# Nanobody design against a *Chitinophaga skermanii* phage integrase SAM-like domain-containing protein

Target sequence: MHTTIFKEIWQRDIMPLQGTTIKTQTRQLTNEIVAVTGTHLTRISSNHRESSIPYEKFEIVFNELLKNGTITRKQIDTLNKSIHPKIRAASIMMAVFVKVKGTHYIHETGELVWLDSF

Starting nanobody (numbered sequentially, not by an antibody scheme): QVQLVESGGGLVQAGGSLRLSCAASRSVSGVLSVGWYRQAPGKQRELVADILGRRKFKYADSVKGRFTIARDNAKNTAYLQMNSLKPEDTAVYYCNARVVGGGLTTLWGQGTQVTVSS

Modelled complex:
């Protein structure tokens, strides 16, 4: 169930980031999104380094967001150490998730919130 | 223009129960939070209960274990179940929603009086 909805979100909201520039939430560091495929997001960081982040890292984070209703950058970092510990991508991953419809980032608390209807 | 309308207030004896309702005039998407505040005479408005996103619940210490917030998104309605009421729960209770659209908008109801007699 969660895997199916995230594939839709990836296609709808994340794949279109290809060719755009986004900024991290805390330090406002620029990242150029050079490719988004079915398996990876590739970006050029503000340090001019190119790196790829596997889809699976995003999916695990999204599932935690759904489970808890909120997520912080620290929680993203902790989750990602368990599966690809040398890929440190929490700040750019948060910046990507802020672009997903149905999320809202609270600067005062550093929480990304999965929005509801009422 | 979405309006919030509270109902269910009134006079009740200590130890009794009331259920407050807050109905939105139409369905609202992009809801960051829905909650209840109260204001007693001569006091500042205070948070009673809140739902951030879909499932992050917060209660004032003074009402924990006695009050329960819930919502029914199919009915565009939030509820505050108030049990074991005390005279110090006497206040005007306000429904509140924060909604993300072209920016962050805060909606308030008109308030409903709750009076707890000893």
């Amino acid at each position: 169930m969660h895997t199916t909805i995230f594939k839709e979100i990836w296609q709808r909201d994340i794949m279109p980031l290809q060719g755009t520039t986004i900024k991290t939430q805390t330090r406002q560091l620029t990242n150029e999104i050079v490719a988004v495929t079915g398996t990876h997001l590739t970006r050029i960081s503000s340090n001019h380094r190119e790196s790829s982040i596997p889809y699976e890292k995003f999916e695990i984070v999204f599932n935690e967001l759904l489970k808890n209703g909120t997520i912080t950058r620290k929680q993203i970092d902790t989750l990602n150490k368990s599966i690809h510990p040398k890929i440190r991508a929490a700040s750019i991953m948060m910046a990507v998730f802020v672009k997903v419809k149905g999320t809202h980032y609270i600067h005062e608390t550093g929480e990304l919130v999965w929005l509801d209807s009422f | 223009q979405v309006q919030l309308v509270e109902s269910g207030g009134g006079l009740v004896q200590a130890g009794g129960s009331l259920r407050l309702s807050c109905a939105a005039s139409r369905s609202v998407s992009g809801v960051l939070s829905v909650g209840w505040y109260r204001q007693a005479p001569g006091k500042q408005r205070e948070l009673v209960a809140d739902i951030l996103g879909r499932r992050k619940f917060k209660y004032a210490d003074s009402v924990k274990g006695r009050f329960t917030i819930a919502r029914d998104n199919a009915k565009n309605t939030a509820y505050l179940q108030m049990n074991s009421l005390k005279p110090e729960d006497t206040a005007v209770y306000y429904c509140n929603a924060r909604v993300v659209g072209g920016g962050l908008t805060t909606l308030w109801g008109q308030g409903t009086q709750v009076t707890v007699s000893s």

Every structure and change in binding described here is a prediction, not a measurement.

## Design 1: S27M, V28H, G53I, R54N

Q: Are these mutations predicted to leave the target bound more firmly than the starting design does?

A: No, far less firmly. The variant has no reliable pose. Originally, V28 in CDR1 shares a backbone hydrogen bond with target F118, while R54 in CDR2 lies against target W114, L115 and D116. Any of the four mutations could be responsible. The starting design is the current lead.

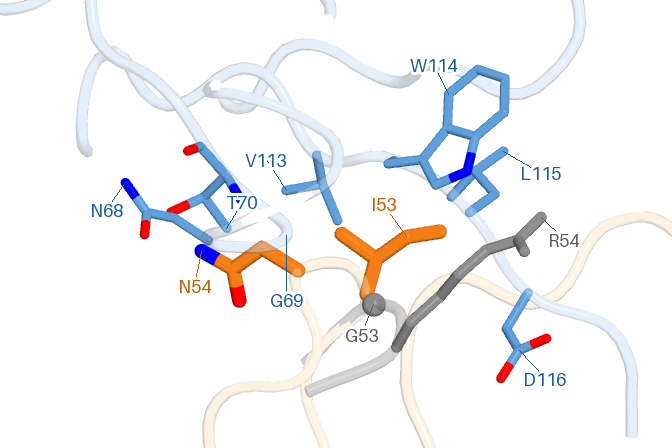
R54N and G53I, overlaid on the earlier pose near target W114, L115 and D116, with old side chains gray, new ones orange and target residues blue. The close-ups each come from a single predicted structure, whose polar contacts are dashed; the discussion ignores those that don't recur across predictions.

## Design 2: G30N, R54K

Q: Which is predicted to bind more tightly, this variant or the current lead?

A: Neither; they look equivalent. N30 keeps glycine's backbone hydrogen bond to target D116 and adds packing against target L115. K54 forms a salt bridge with target D116 but gives up arginine's contacts with target W114 and L115. Gains and losses may cancel, and neither mutation is kept.

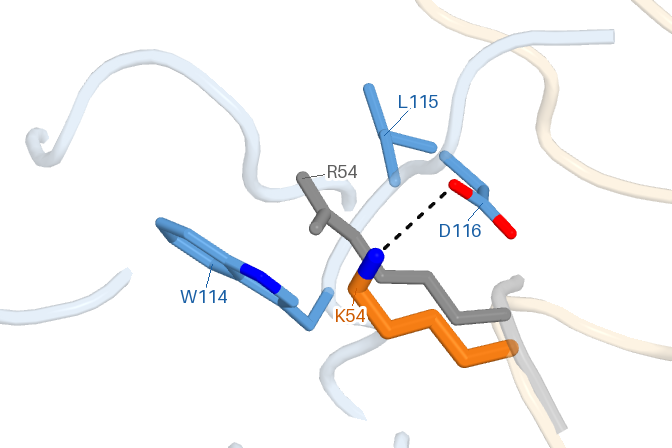
R54K beside target W114, L115 and D116.

## Design 3: K56H

Q: What does K56H do to predicted binding?

A: It weakens binding. K56 in CDR2 forms a salt bridge with target E111, whereas H56 rests against target T70 instead. Histidine is shorter and mostly uncharged, so the lost charge pair is the likely cost. The current lead keeps K56.

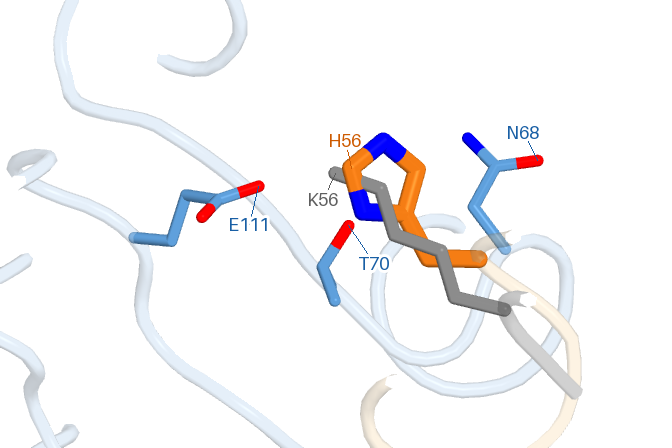
K56H with target N68, T70 and E111.

## Design 4: V31T, V34P, G53L, V100H

Q: True or false: this variant is expected to outperform the current lead in binding.

A: False, it is expected to underperform badly. No dependable pose emerges. In the current lead, V31 and V34 pack against target F118, and V100 in CDR3 against target H104 and L115. Polar replacements may suit this packing poorly, and proline may distort the strand at 34, but these effects cannot be separated. Nothing is kept.

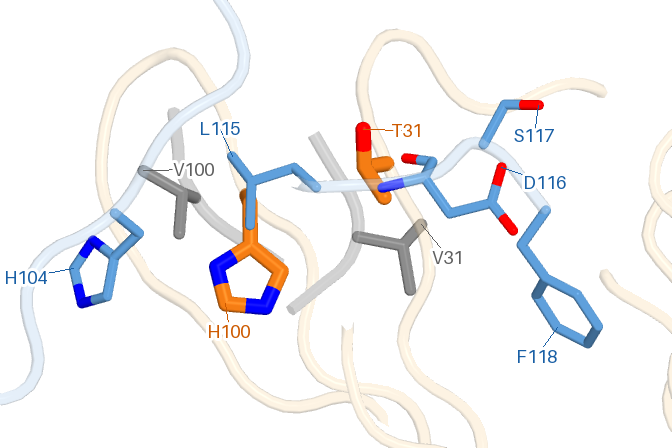
V31T and V100H, overlaid on the earlier pose near target H104, L115 and F118.

## Design 5: G30N, V31H, L32I, R55Q

Q: How do these mutations change predicted affinity?

A: They probably lower it sharply. The model cannot place this variant with confidence. G30N is tolerated in design 2, which turns suspicion toward the other three. V31H is a plausible culprit, since it puts a polar ring where valine fits against target D116, S117 and F118. The current lead stands.

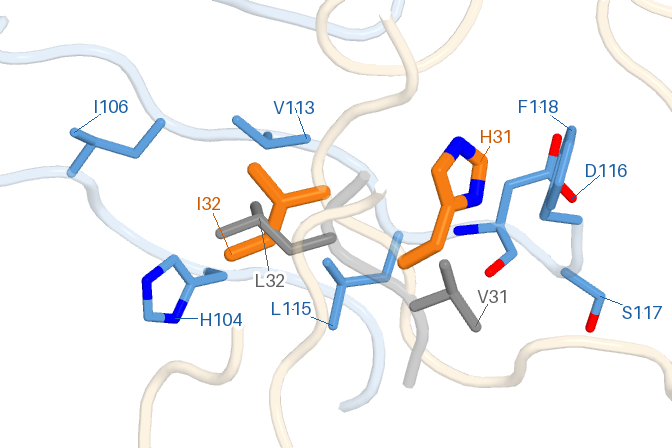
V31H and L32I near target H104, V113, L115 and F118.

## Design 6: L32I, R54G

Q: How would this pair change the binder's modelled engagement with the target?

A: It strengthens engagement. I32 in CDR1 covers target H104, V113 and L115, just as leucine does. G54 gives up arginine's packing and hydrogen bond and only grazes target D116. Binder N73 also loses its hydrogen bonds, but binder L52 and K56 now reach target T70, and binder R55 reaches target G69.

Removing a bulky side chain may let CDR2 settle against this target loop, although neither mutation is tested alone. Both carry forward as the current lead.

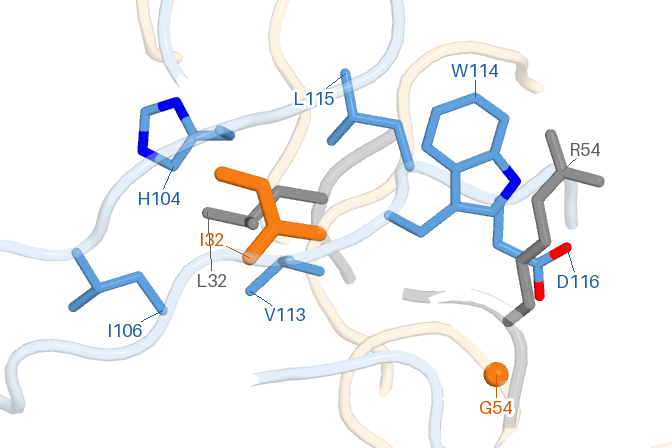
L32I and R54G with target H104, V113, W114, L115 and D116.

## Design 7: S27G, V34P, L52M, G54N

Q: Is the target predicted to be held more firmly with these mutations than by the current lead?

A: No, much less firmly. The predicted pose is unreliable. In the current lead, L52 packs against target T70 and V113, and V34 against target F118. As in design 4, proline at 34 removes a backbone hydrogen-bond donor and may disturb the fold, though the cause is not isolated. The mutations are dropped.

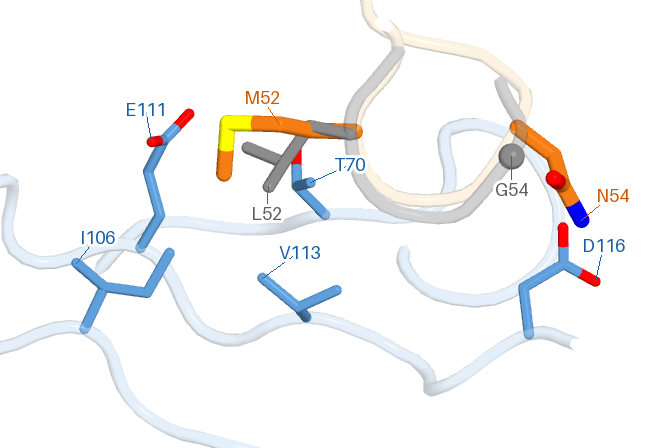
L52M and G54N, overlaid on the earlier pose near target T70, V113 and D116.

## Design 8: S27R, V28E, V31L, G54T

Q: Compare this variant with the current lead: which is expected to bind more tightly?

A: The current lead, by a wide margin. No convincing complex is found. V28 and V31 normally make backbone hydrogen bonds with target F118 and D116, respectively. Leucine at 31 stays hydrophobic, so shape may matter there too, but the new charges at 27 and 28 or the change at 54 could also be responsible.

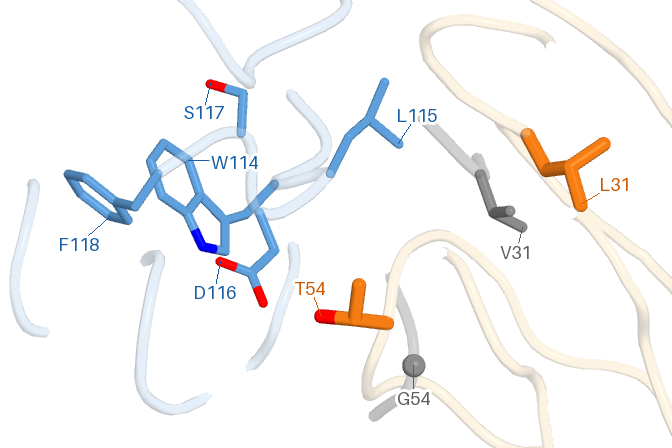
V31L and G54T near target W114, D116 and F118.

## Design 9: R55K

Q: What does R55K do to predicted binding?

A: It strengthens binding. In this CDR2 position, both arginine and lysine hydrogen-bond to the backbone of target L66 and pack against target N68 and G69. The contacts therefore do not explain the gain, though lysine's slimmer tip may fit more comfortably. K55 joins the current lead.

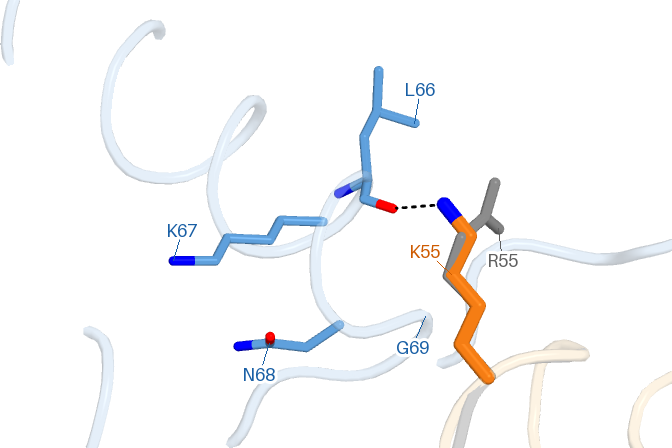
R55K beside target L66, K67, N68 and G69.

## Design 10: G101S

Q: True or false: the G101S variant is predicted to bind better than the current lead.

A: False, the two roughly tie. Neither glycine nor serine at this CDR3 position touches the target consistently. A salt bridge appears between binder K58 and target E111, without evident benefit. The current lead is unchanged.

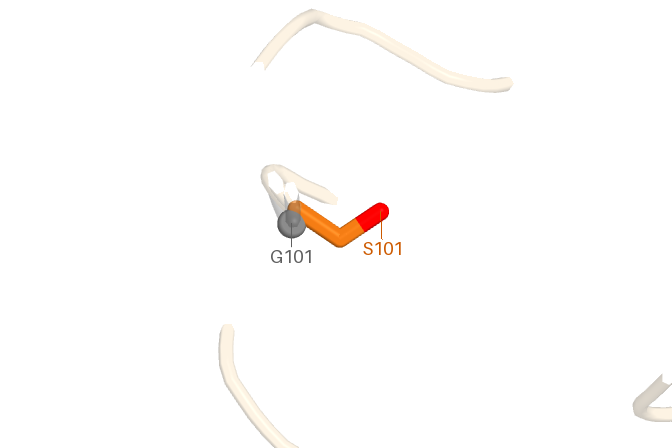
G101S, with no target residue close enough to be drawn.

## Design 11: V28I, S29F, K55R, F57Y

Q: How does this set change predicted affinity?

A: It probably lowers it. In CDR1, I28 adds packing against target F118 and F29 against target S117, but binder V31 loses its packing on target F118. Position 57 stays out of steady contact. K55R preserves its contacts yet undoes the favorable mutation of design 9, so it may account for some of the decline. None is kept.

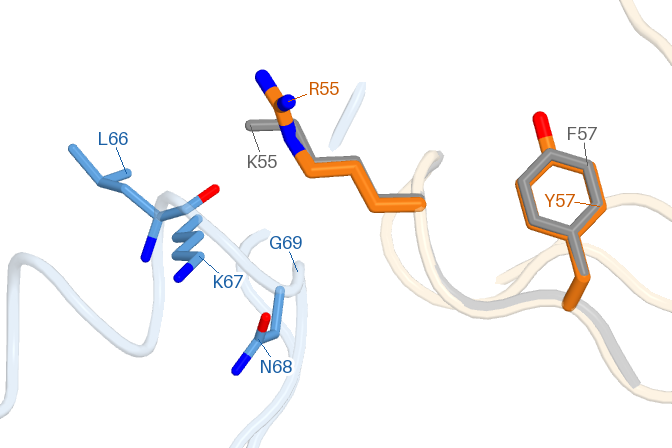
K55R and F57Y, with target L66, N68 and G69.

## Design 12: S29Y, G53H

Q: How would these mutations change modelled engagement?

A: They weaken it greatly. The original small residues only brush the target. Y29 now packs against target D116, while H53 packs against target G69 and W114 and hydrogen-bonds to the latter's backbone.

Meanwhile, binder V31, K55 and K56 lose their packing on target S117, G69 and T70, respectively. The added bulk may push neighboring residues out of place, so new contacts need not mean a better fit. The current lead stands.

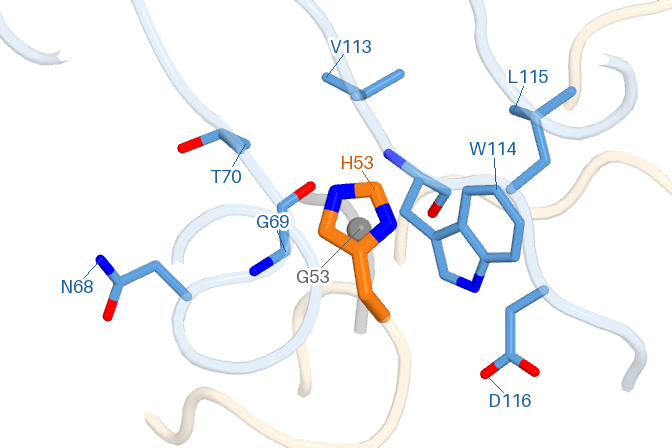
G53H among target G69, T70, V113 and W114.

## Design 13: K55I

Q: Is K55I predicted to give a firmer hold on the target than the current lead has?

A: No, a far weaker one. Isoleucine still packs against target N68 and G69, but its side chain cannot donate lysine's hydrogen bond to the backbone of target L66. A short, branched hydrocarbon seems a poor match for this polar helix end. K55 stays.

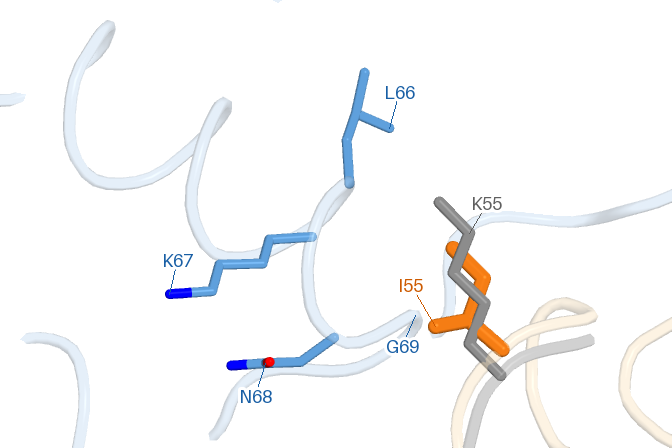
K55I beside target L66, N68 and G69.

## Design 14: I32L, G54R, K55R, T106S

Q: Which is modelled to bind more tightly, this variant or the current lead?

A: The current lead, by far. Three mutations restore starting residues, and binder position 106 in CDR3 has no steady contact either way. L32 keeps the same partners, and R54 regains target W114 and the backbone of target L115. However, R55 loses target G69 and the hydrogen bond to target L66. This supports the idea that CDR2 sits better with G54 and K55.

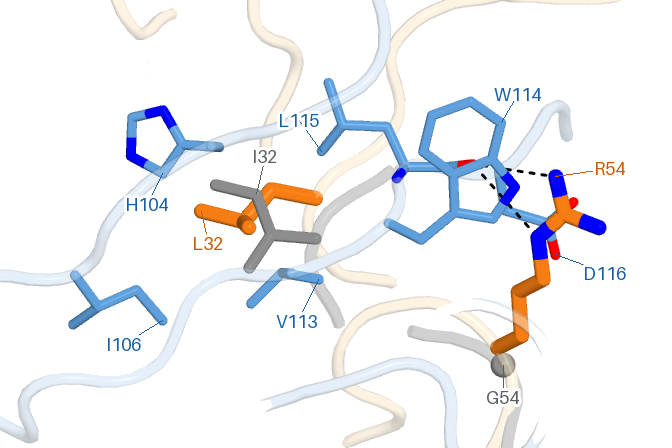
I32L and G54R with target H104, V113, W114 and L115.

## Design 15: G30I, V31F

Q: What does this pair do to predicted binding?

A: It weakens binding severely. The variant cannot be positioned reliably. In the current lead, both CDR1 residues pair their backbones with target D116, as neighboring strands do in a sheet. Larger side chains can make such bonds in principle, but here they may crowd the chains apart. Neither is kept.

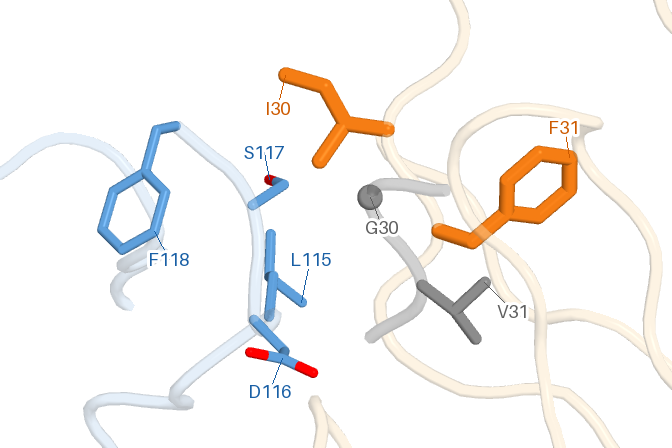
V31F and G30I near target L115, D116, S117 and F118.

## Design 16: L52V, F57L, K58N, G101S

Q: True or false: this variant is expected to outperform the current lead in binding.

A: True, it is expected to outperform it. The smaller V52 in CDR2 retains target T70 and V113 but releases target I106, which binder I32 now contacts. Binder S27 gains a hydrogen bond to the backbone of target F118. Positions 57, 58 and 101 make no steady contact before or after.

Repacking around V52 is a plausible explanation, but indirect effects of the others cannot be excluded, even though G101S alone is neutral in design 10. All four enter the current lead.

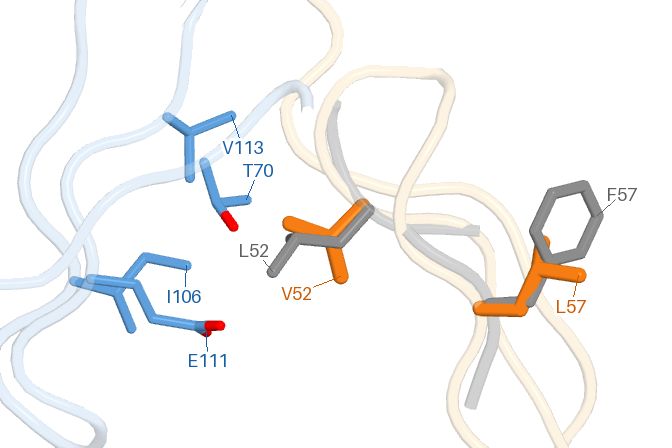
L52V and F57L, with target T70, I106, E111 and V113.

## Design 17: S27E, G30A, G53L, K55M

Q: How do these mutations change predicted affinity?

A: They probably lower it steeply. There is no trustworthy pose to inspect. The new side chains at 27 and 55 cannot donate the hydrogen bonds that serine and lysine make to the backbones of target F118 and L66. Leucine at 53 may also be too large. Blame cannot be assigned, and the current lead stands.

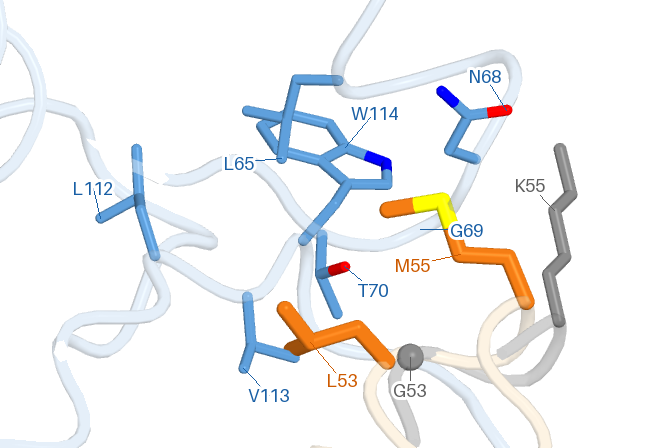
G53L and K55M, overlaid on the earlier pose near target N68, G69, V113 and W114.

## Design 18: G30I, V31H, V52L, G54N

Q: How would this combination change modelled engagement?

A: It weakens engagement markedly. The binder's placement is uncertain. As in design 15, both residues that pair with target D116 become bulkier, which may disrupt CDR1. The simultaneous enlargement of CDR2 positions 52 and 54 could contribute too. The mutations are dropped.

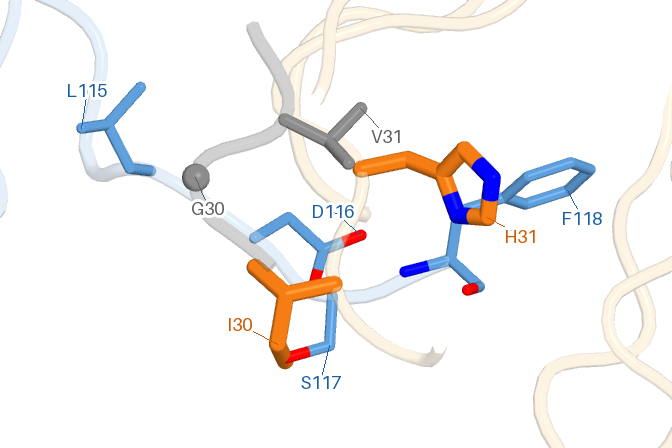
V31H and G30I, overlaid on the earlier pose near target L115, D116, S117 and F118.

## The resulting nanobody

Design 16 is the best overall, carrying L32I, L52V, R54G, R55K, F57L, K58N and G101S. It is predicted to bind far better than the starting design, and its interface is modelled with confidence.

Final sequence: QVQLVESGGGLVQAGGSLRLSCAASRSVSGVISVGWYRQAPGKQRELVADIVGGKKLNYADSVKGRFTIARDNAKNTAYLQMNSLKPEDTAVYYCNARVVSGGLTTLWGQGTQVTVSS

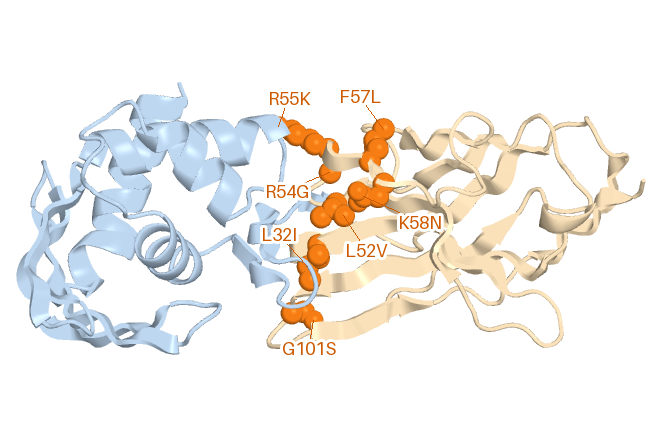
The whole final complex, with the target pale blue, the binder pale orange and side chains that differ from the start as orange spheres.

## What this target wants from a binder

The predictions favor a CDR1 that pairs with the end of the target chain, through backbone hydrogen bonds from binder V28 to target F118 and from binder G30 and V31 to target D116. Binder A24, V31, V34, R71, N76 and A78 surround target F118, and R71 also forms a salt bridge with target D116.

On the neighboring surface, they favor compact hydrophobic side chains: binder I32 against target H104, I106, V113 and L115, binder V52 against target T70 and V113, and binder V100 against target H104 and L115.

The clearest evidence comes from single mutations in CDR2. Lysine at binder position 55, donating a hydrogen bond to the backbone of target L66, is favored over arginine and strongly over isoleucine. Lysine at 56, paired with target E111, is favored over histidine. Glycine at 53 and 54 appears to leave this loop room to settle.

The predictions argue against replacing binder V31, enlarging binder G53 or putting proline at binder position 34. Every such design fares much worse, although each also carries other mutations. Extra bulk that gains contacts at the expense of these anchors is generally not favored.